The surface this binder covers is greasy and aromatic, with charge around its rim. At its center runs an exposed strand edge, whose backbone is free to pair with a strand from a partner. Phenylalanine, tyrosine and isoleucine side chains crowd around it, and arginine and aspartate sit in the nearby loops. The target is a prolyl 4-hydroxylase alpha subunit domain-containing protein from the rotifer Adineta steineri, and the binder is a 77-residue minibinder. Everything said here about structure or binding comes from computational prediction; nothing has been measured.

Target sequence: MQYLIKLAEKKFRPSKVGTPDGKVAVSKNRTSSTAAIKRHQTPVVQCIERRFAQFQGDVDVDSMEPFQVVKYTNDQQYTPHYDWMKDPNNIKIGGQRVTTYFTYLQANCSMGETEFVMIPFNKTFHERFCDILVCDENASEHGIRFRPISGNTIFWYNMDEYGQADNFTLHAGRPPGENGTKIGLNVWTRLEKFSMSAIEQWQRSLEAHEA

Starting binder, the first parent sequence: MSLLLFINVLIFISRKNRIYAITEKGIKGDKDTDKTKIEKVTNSNGKEVEVNVSGIDPDDLEEVKRMLRAFLDSLDD

In the starting model, the binder's first strand (residues 9 to 13) pairs with target residues 153 to 155. Its second and third strands face Phe125, Phe129 and Arg128 of the target, and its helix lies near the target's Phe55 and Tyr157. Each variant below is compared with the parent sequence, meaning the best design so far.

How would L5F plus F6L change the binder's predicted engagement with the target? Both residues sit in the loop before strand 1. Leu5 has no steady target contact, while Phe6 packs against the target's Met1, Ile48 and Phe52.

Result: It leaves predicted engagement about unchanged, and the parent sequence stays. Phe5 only grazes Ile48, and Leu6 keeps Met1 and Ile48 but loses Phe52. Since the pair merely trades places, the loop probably stays about as greasy as before.

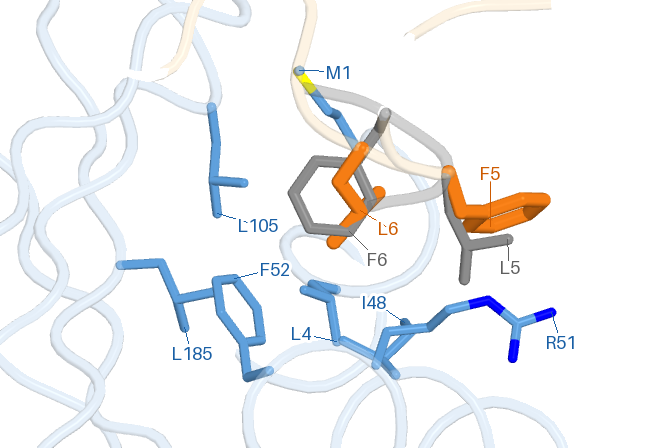
Close-up of L5F and F6L, with the old side chains gray, the new ones orange, and target residues including Met1, Ile48 and Phe52 blue. Here and below, any dashes link polar atoms that lie close in one sampled model; a bond that most other predictions lack is treated as absent in the text.

Is N17S plus D30E harmful or helpful to the modelled complex? Asn17, on strand 2, packs against the target's Ile119 and Phe168. Asp30, in a loop, lies against Phe125 and Phe129.

Result: Harmful, by a large predicted margin, so the parent sequence is kept. The model offers no dependable placement for either new side chain. Both mutations are mild on paper, and this variant can't say which one matters.

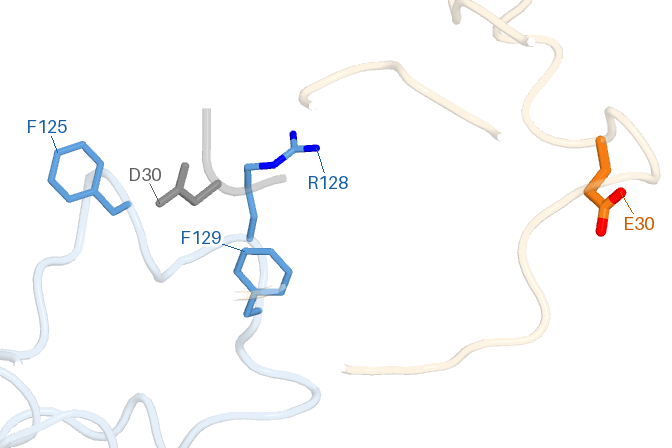
Close-up of D30E, the variant laid onto the earlier design's pose, with target residues Phe125, Arg128 and Phe129.

Would L5D plus F12K be a gain or a loss for predicted binding to the target? Leu5 still lacks a steady partner, but Phe12, on strand 1, packs against the target's Phe155.

Result: A large predicted loss; the parent sequence stands. No reliable new contacts can be read. A likely reason is that the variant puts charge where the parent has two nonpolar side chains, one of them against an aromatic ring, though the two mutations aren't separated.

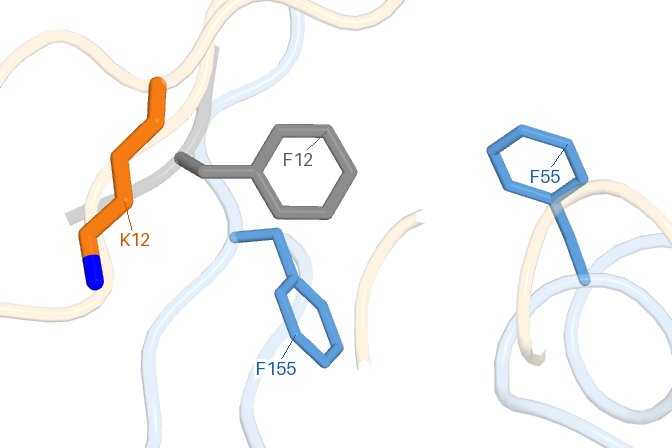
Close-up of F12K, the variant laid onto the earlier design's pose, with target residues Phe55 and Phe155.

True or false: the I19D plus S74A variant is predicted to bind the target less tightly than the parent sequence does. Ile19, on strand 2, nestles among the target's Phe129, Leu133, Ile144 and Phe146. Ser74, on the helix, touches Gln54.

Result: True; it is predicted to bind far less tightly, and the parent sequence remains. The interface is not modelled with any certainty. Aspartate's negative charge is a poor match for four nonpolar neighbors, which probably contributes, but S74A came along too.

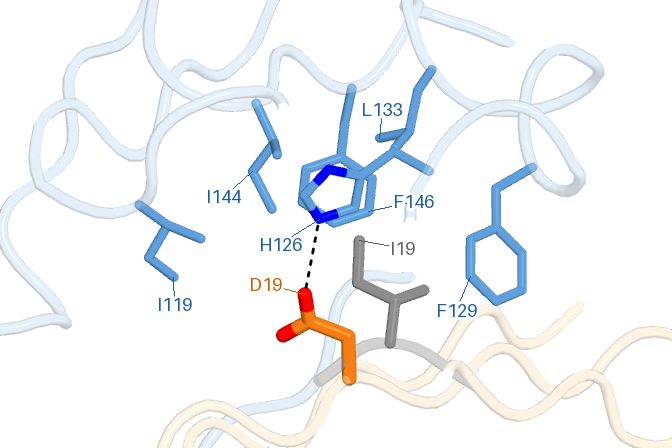
Close-up of I19D, with target residues including Phe129, Leu133, Ile144 and Phe146.

How would I13K plus M67S change the predicted engagement? Ile13, on strand 1, packs against the target's Phe116, Phe146, Ile154 and Trp156, and its backbone hydrogen-bonds with that of Phe155. Met67, on the helix, makes slight contact with Phe55, Phe155 and Tyr157.

Result: It weakens predicted engagement severely, and the parent sequence carries on. Neither replacement can be placed with confidence. Both mutations swap a nonpolar side chain for a polar or charged one beside nonpolar and aromatic residues, a plausible cause that can't be pinned on either alone.

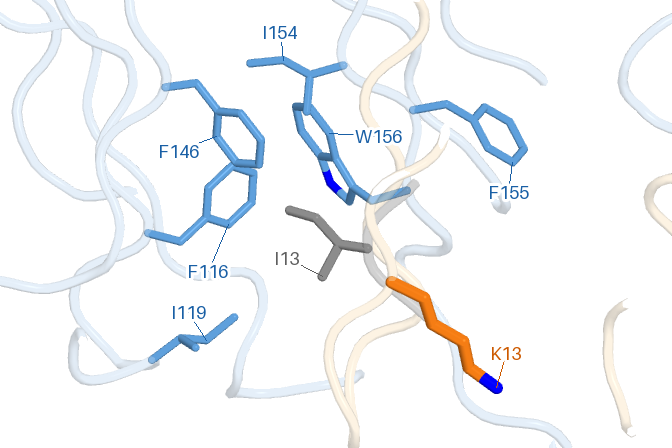
Close-up of I13K, with target residues including Phe116, Phe146, Ile154 and Trp156.

Is N17W plus G29W harmful or helpful to the modelled complex? Asn17 touches the target's Ile119 and Phe168, and Gly29, in a loop, uses its backbone to hydrogen-bond with Arg128.

Result: Harmful, and again by a large predicted margin; the parent sequence is retained. No trustworthy contacts emerge for the tryptophans. Two very large side chains may simply be too much for these sites, but which one does the damage is unknown.

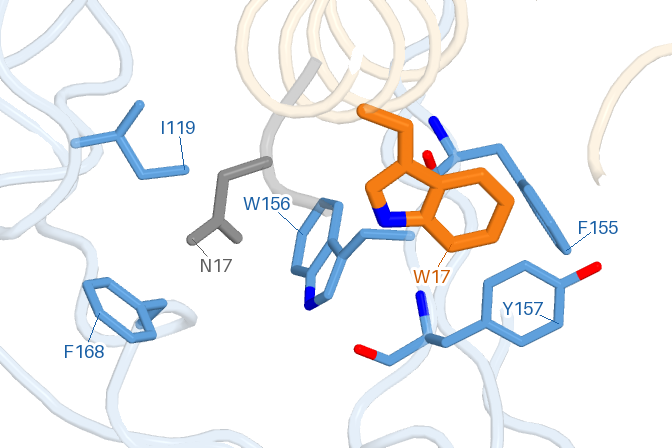
Close-up of N17W, the variant laid onto the earlier design's pose, with target residues including Ile119, Trp156 and Phe168.

Would E63Y plus M67K be a gain or a loss for predicted binding? Both lie on the helix. Glu63 hydrogen-bonds to the target's Tyr157, and Met67 lightly touches Phe55, Phe155 and Tyr157.

Result: A loss, and a large one by prediction, leaving the parent sequence in place. The new side chains have no settled position in the model. The variant gives up an acidic partner for Tyr157 and sets a charge near aromatic rings; either change could be responsible.

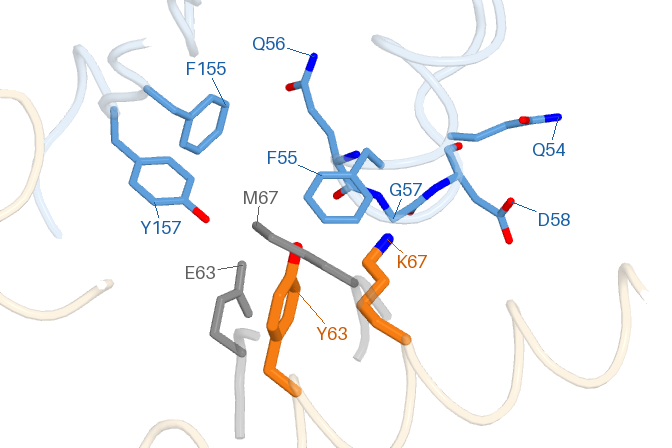
Close-up of E63Y and M67K, the variant laid onto the earlier design's pose, with target residues including Phe55, Phe155 and Tyr157.

True or false: the D30V variant is predicted to bind the target less tightly than the parent sequence does. This mutation stands alone. Asp30 packs against the target's Phe125 and Phe129, with Arg128 close by.

Result: True; predicted binding is far weaker, and the parent sequence holds. The model can't place Val30 confidently. As the only mutation here, D30V accounts for the loss, and the likely reason is that valine has neither the charge nor the polarity of aspartate.

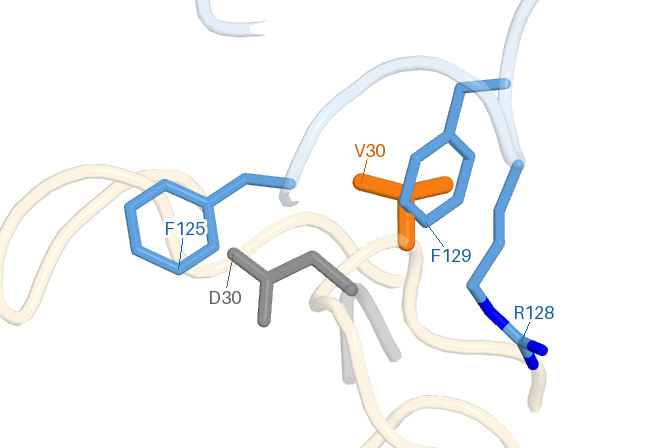
Close-up of D30V, the variant laid onto the earlier design's pose, with target residues Phe125, Arg128 and Phe129.

How would L3I plus N17S change the predicted engagement? Leu3, near the start of the chain, packs against the target's Phe55. Asn17 contacts Ile119 and Phe168.

Result: It weakens predicted engagement greatly, so the parent sequence is unchanged. No dependable contacts replace the old ones. L3I is a gentle swap between nonpolar side chains, and N17S has now appeared in two failing variants, which casts suspicion on serine without proving the case.

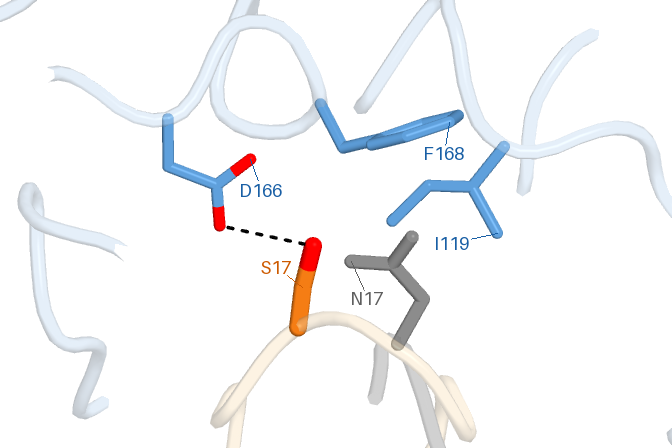
Close-up of N17S, with target residues Ile119, Asp166 and Phe168.

Is N17G, made on its own, harmful or helpful to the modelled complex? It removes the whole side chain that reaches the target's Ile119 and Phe168.

Result: Helpful; predicted binding improves, and this variant becomes the parent sequence. Gly17 only brushes Ile119. Elsewhere, Ile7 gains Phe55, Asn8 gains Gly151 and Ile11 gains Ile154, while Leu3 and Ile22 let go of Phe55 and the backbone of Lys31 loses its hydrogen bond to Arg128. These mixed changes don't clearly explain the improvement.

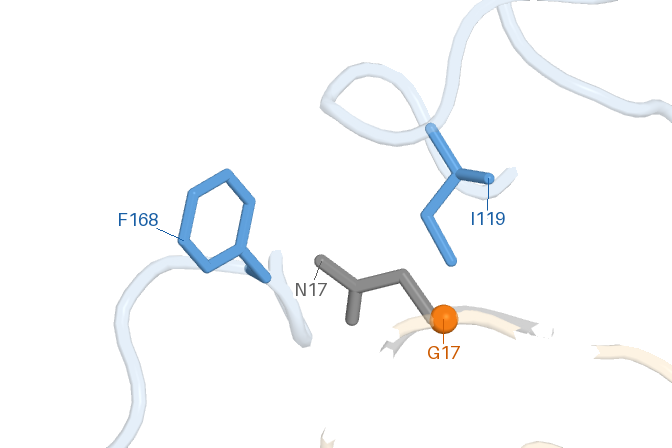
Close-up of N17G, with target residues Ile119 and Phe168.

Would R66Q plus D77E be a gain or a loss for predicted binding? The side chain of Arg66, on the helix, hydrogen-bonds to the backbone of the target's Phe55 and packs against Gln56 and Gly57. Asp77, at the chain's end, forms a salt bridge with Arg51.

Result: Neither one; the prediction is about level, and the parent sequence stays. Gln66 makes only faint contact with Gln54, Phe55 and Gly57, while Glu77 keeps the salt bridge, as expected when the charge is preserved. The Lys31 backbone bond to Arg128 returns, which may help offset the thinner contacts at 66.

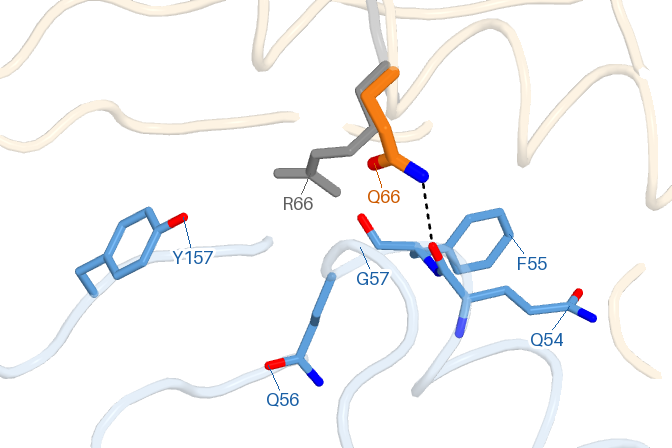
Close-up of R66Q, with target residues including Gln54, Phe55 and Gly57.

True or false: the V9Y plus S74W variant is predicted to bind the target less tightly than the parent sequence does. Val9, on strand 1, packs against the target's Asn152 and pairs through its backbone with Thr153. Ser74 now rests on Arg51.

Result: False; predicted binding is roughly equal, and the parent sequence is kept. Tyr9 retains the backbone pairing and adds a hydrogen bond to Asp131 and contact with Ile132. Trp74 adds Phe55. Phe6, however, loses Met1, Leu4 and Thr103, so gains and losses may cancel.

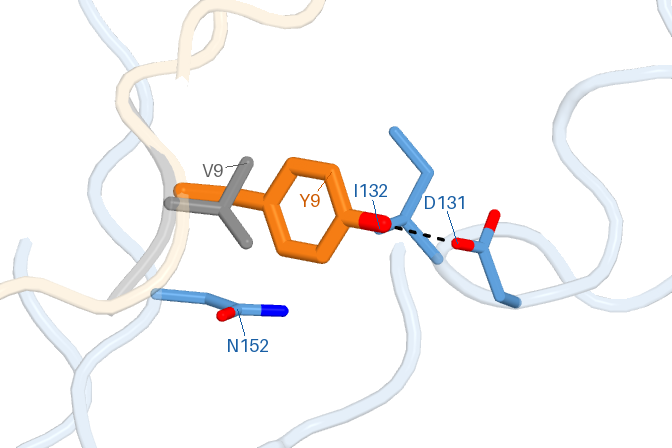
Close-up of V9Y, with target residues Asp131, Ile132 and Asn152.

How would G17S plus E63Q change the predicted engagement? Gly17 barely meets the target's Ile119, while Glu63 hydrogen-bonds to Tyr157 and packs against it.

Result: It weakens predicted engagement drastically; the parent sequence survives. Neither new side chain settles into a clear position. Glutamine removes the negative charge at 63, and serine returns at 17, but the contacts don't show which mutation is to blame.

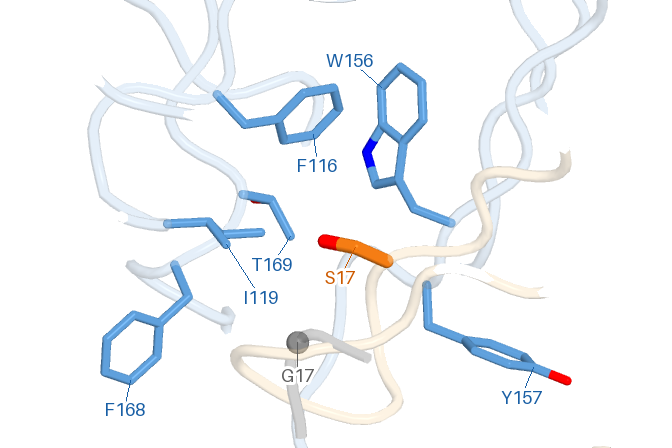
Close-up of G17S, the variant laid onto the earlier design's pose, with target residues including Ile119, Trp156 and Phe168.

Is N8D plus S74Y harmful or helpful to the modelled complex? Asn8, just before strand 1, pairs through its backbone with the target's Gly151 and also hydrogen-bonds to Asn152. Ser74 packs against Arg51.

Result: Helpful; predicted binding is better, and this variant becomes the parent sequence. Asp8 keeps the Gly151 pairing but loses the bond to Asn152. Tyr74 holds Arg51 and adds Phe55, and Val9 gains a backbone bond with Gly151. An aromatic ring beside Phe55 is a sensible contributor, though the mutations aren't tested apart.

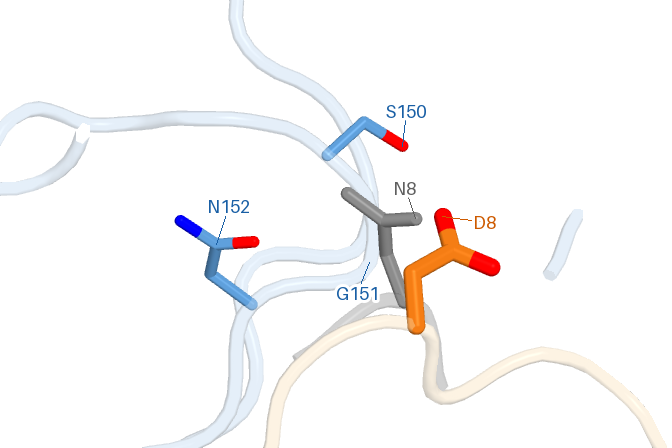
Close-up of N8D, with target residues Ser150, Gly151 and Asn152.

Would D8Q plus K28H be a gain or a loss for predicted binding? Asp8 pairs with and packs against the target's Gly151. Lys28, on strand 3, forms a salt bridge with Asp131, hydrogen-bonds to the backbone of Arg128 and packs against Arg128 and Phe129.

Result: A loss, plain rather than large in the prediction, so the parent sequence remains. Gln8 keeps its contacts. His28 keeps only the packing, perhaps because histidine is shorter and often uncharged. That makes K28H the likelier culprit, not a proven one.

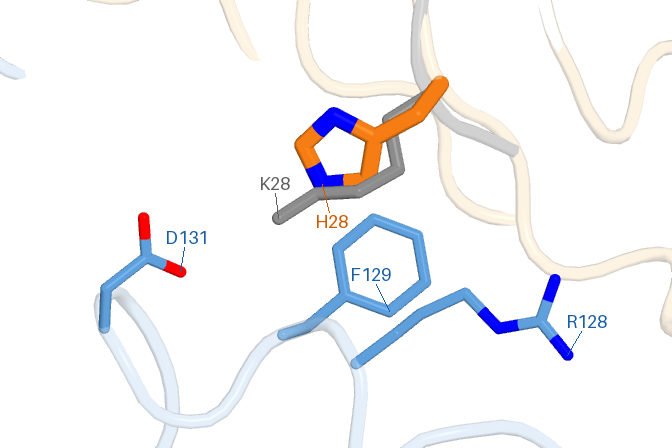
Close-up of K28H, with target residues Arg128, Phe129 and Asp131.

True or false: the A21E plus D30E variant is predicted to bind the target less tightly than the parent sequence does. Ala21, on strand 2, packs against the target's Phe129, and Asp30 against Phe125 and Phe129.

Result: False; it is predicted to bind more tightly, and it becomes the parent sequence. Glu30 drops Phe125, keeps Phe129 and gains a hydrogen bond to His126, plausibly through its longer acidic side chain. Glu21 adds Ile132 but sits near the like-charged Asp131, so its share of the gain is unclear.

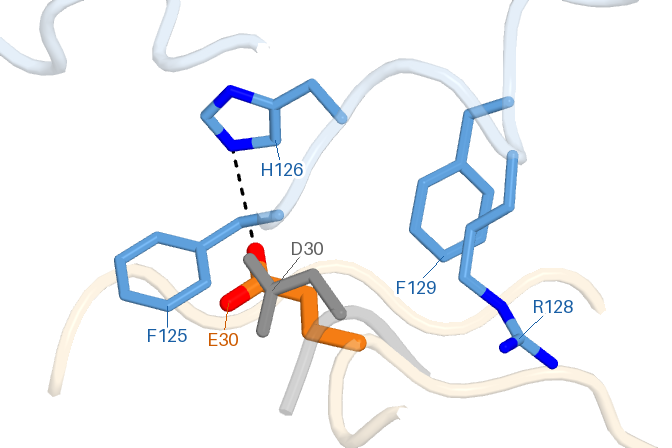
Close-up of D30E, with target residues Phe125, His126, Arg128 and Phe129.

This last variant is the overall best, predicted to be far better than the starting design. It carries N8D, N17G, A21E, D30E and S74Y.

Final sequence: MSLLLFIDVLIFISRKGRIYEITEKGIKGEKDTDKTKIEKVTNSNGKEVEVNVSGIDPDDLEEVKRMLRAFLDYLDD

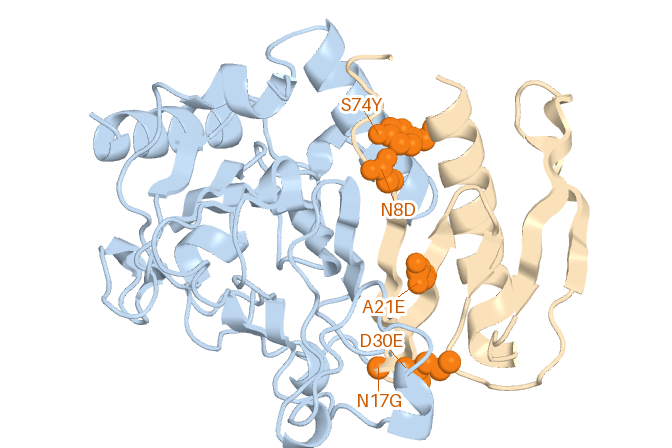
The whole final complex, with the target pale blue, the binder pale orange, and the side chains that differ from the start shown as orange spheres.

What does this target want from a binder? The predictions favor a first strand that pairs by backbone with target residues 151 to 155 and carries nonpolar side chains: Ile11 and Ile13 toward Phe146 and Ile154, and Phe12 toward Phe155. Ile19 extends that greasy contact to Phe129 and Ile144. Charged replacements at 12, 13 and 19 all accompany large predicted losses, though always with a second mutation. Positions 5 and 6 tolerate trading leucine and phenylalanine.

Around the rim, charge matters. Lys28 suits Asp131 and the backbone of Arg128. Position 30 appears to need an acid: valine alone is very damaging, while glutamate belongs to both a failing pair and the final improvement, so its neighbors matter. Glu63 and Met67 are best left alone for now, since every variant that changes them fares far worse, always with a partner mutation. Position 66 is more forgiving.

Position 17 favors glycine, the clearest single gain. Serine and tryptophan there appear only in failing pairs, and the contacts don't explain why. At 74, an aromatic side chain can reach Phe55: tryptophan comes in a neutral pair, tyrosine in a better one. The predictions advise against placing charge in the greasy center, losing the acid at 30, or adding bulk at 17 and 29 without testing each change alone.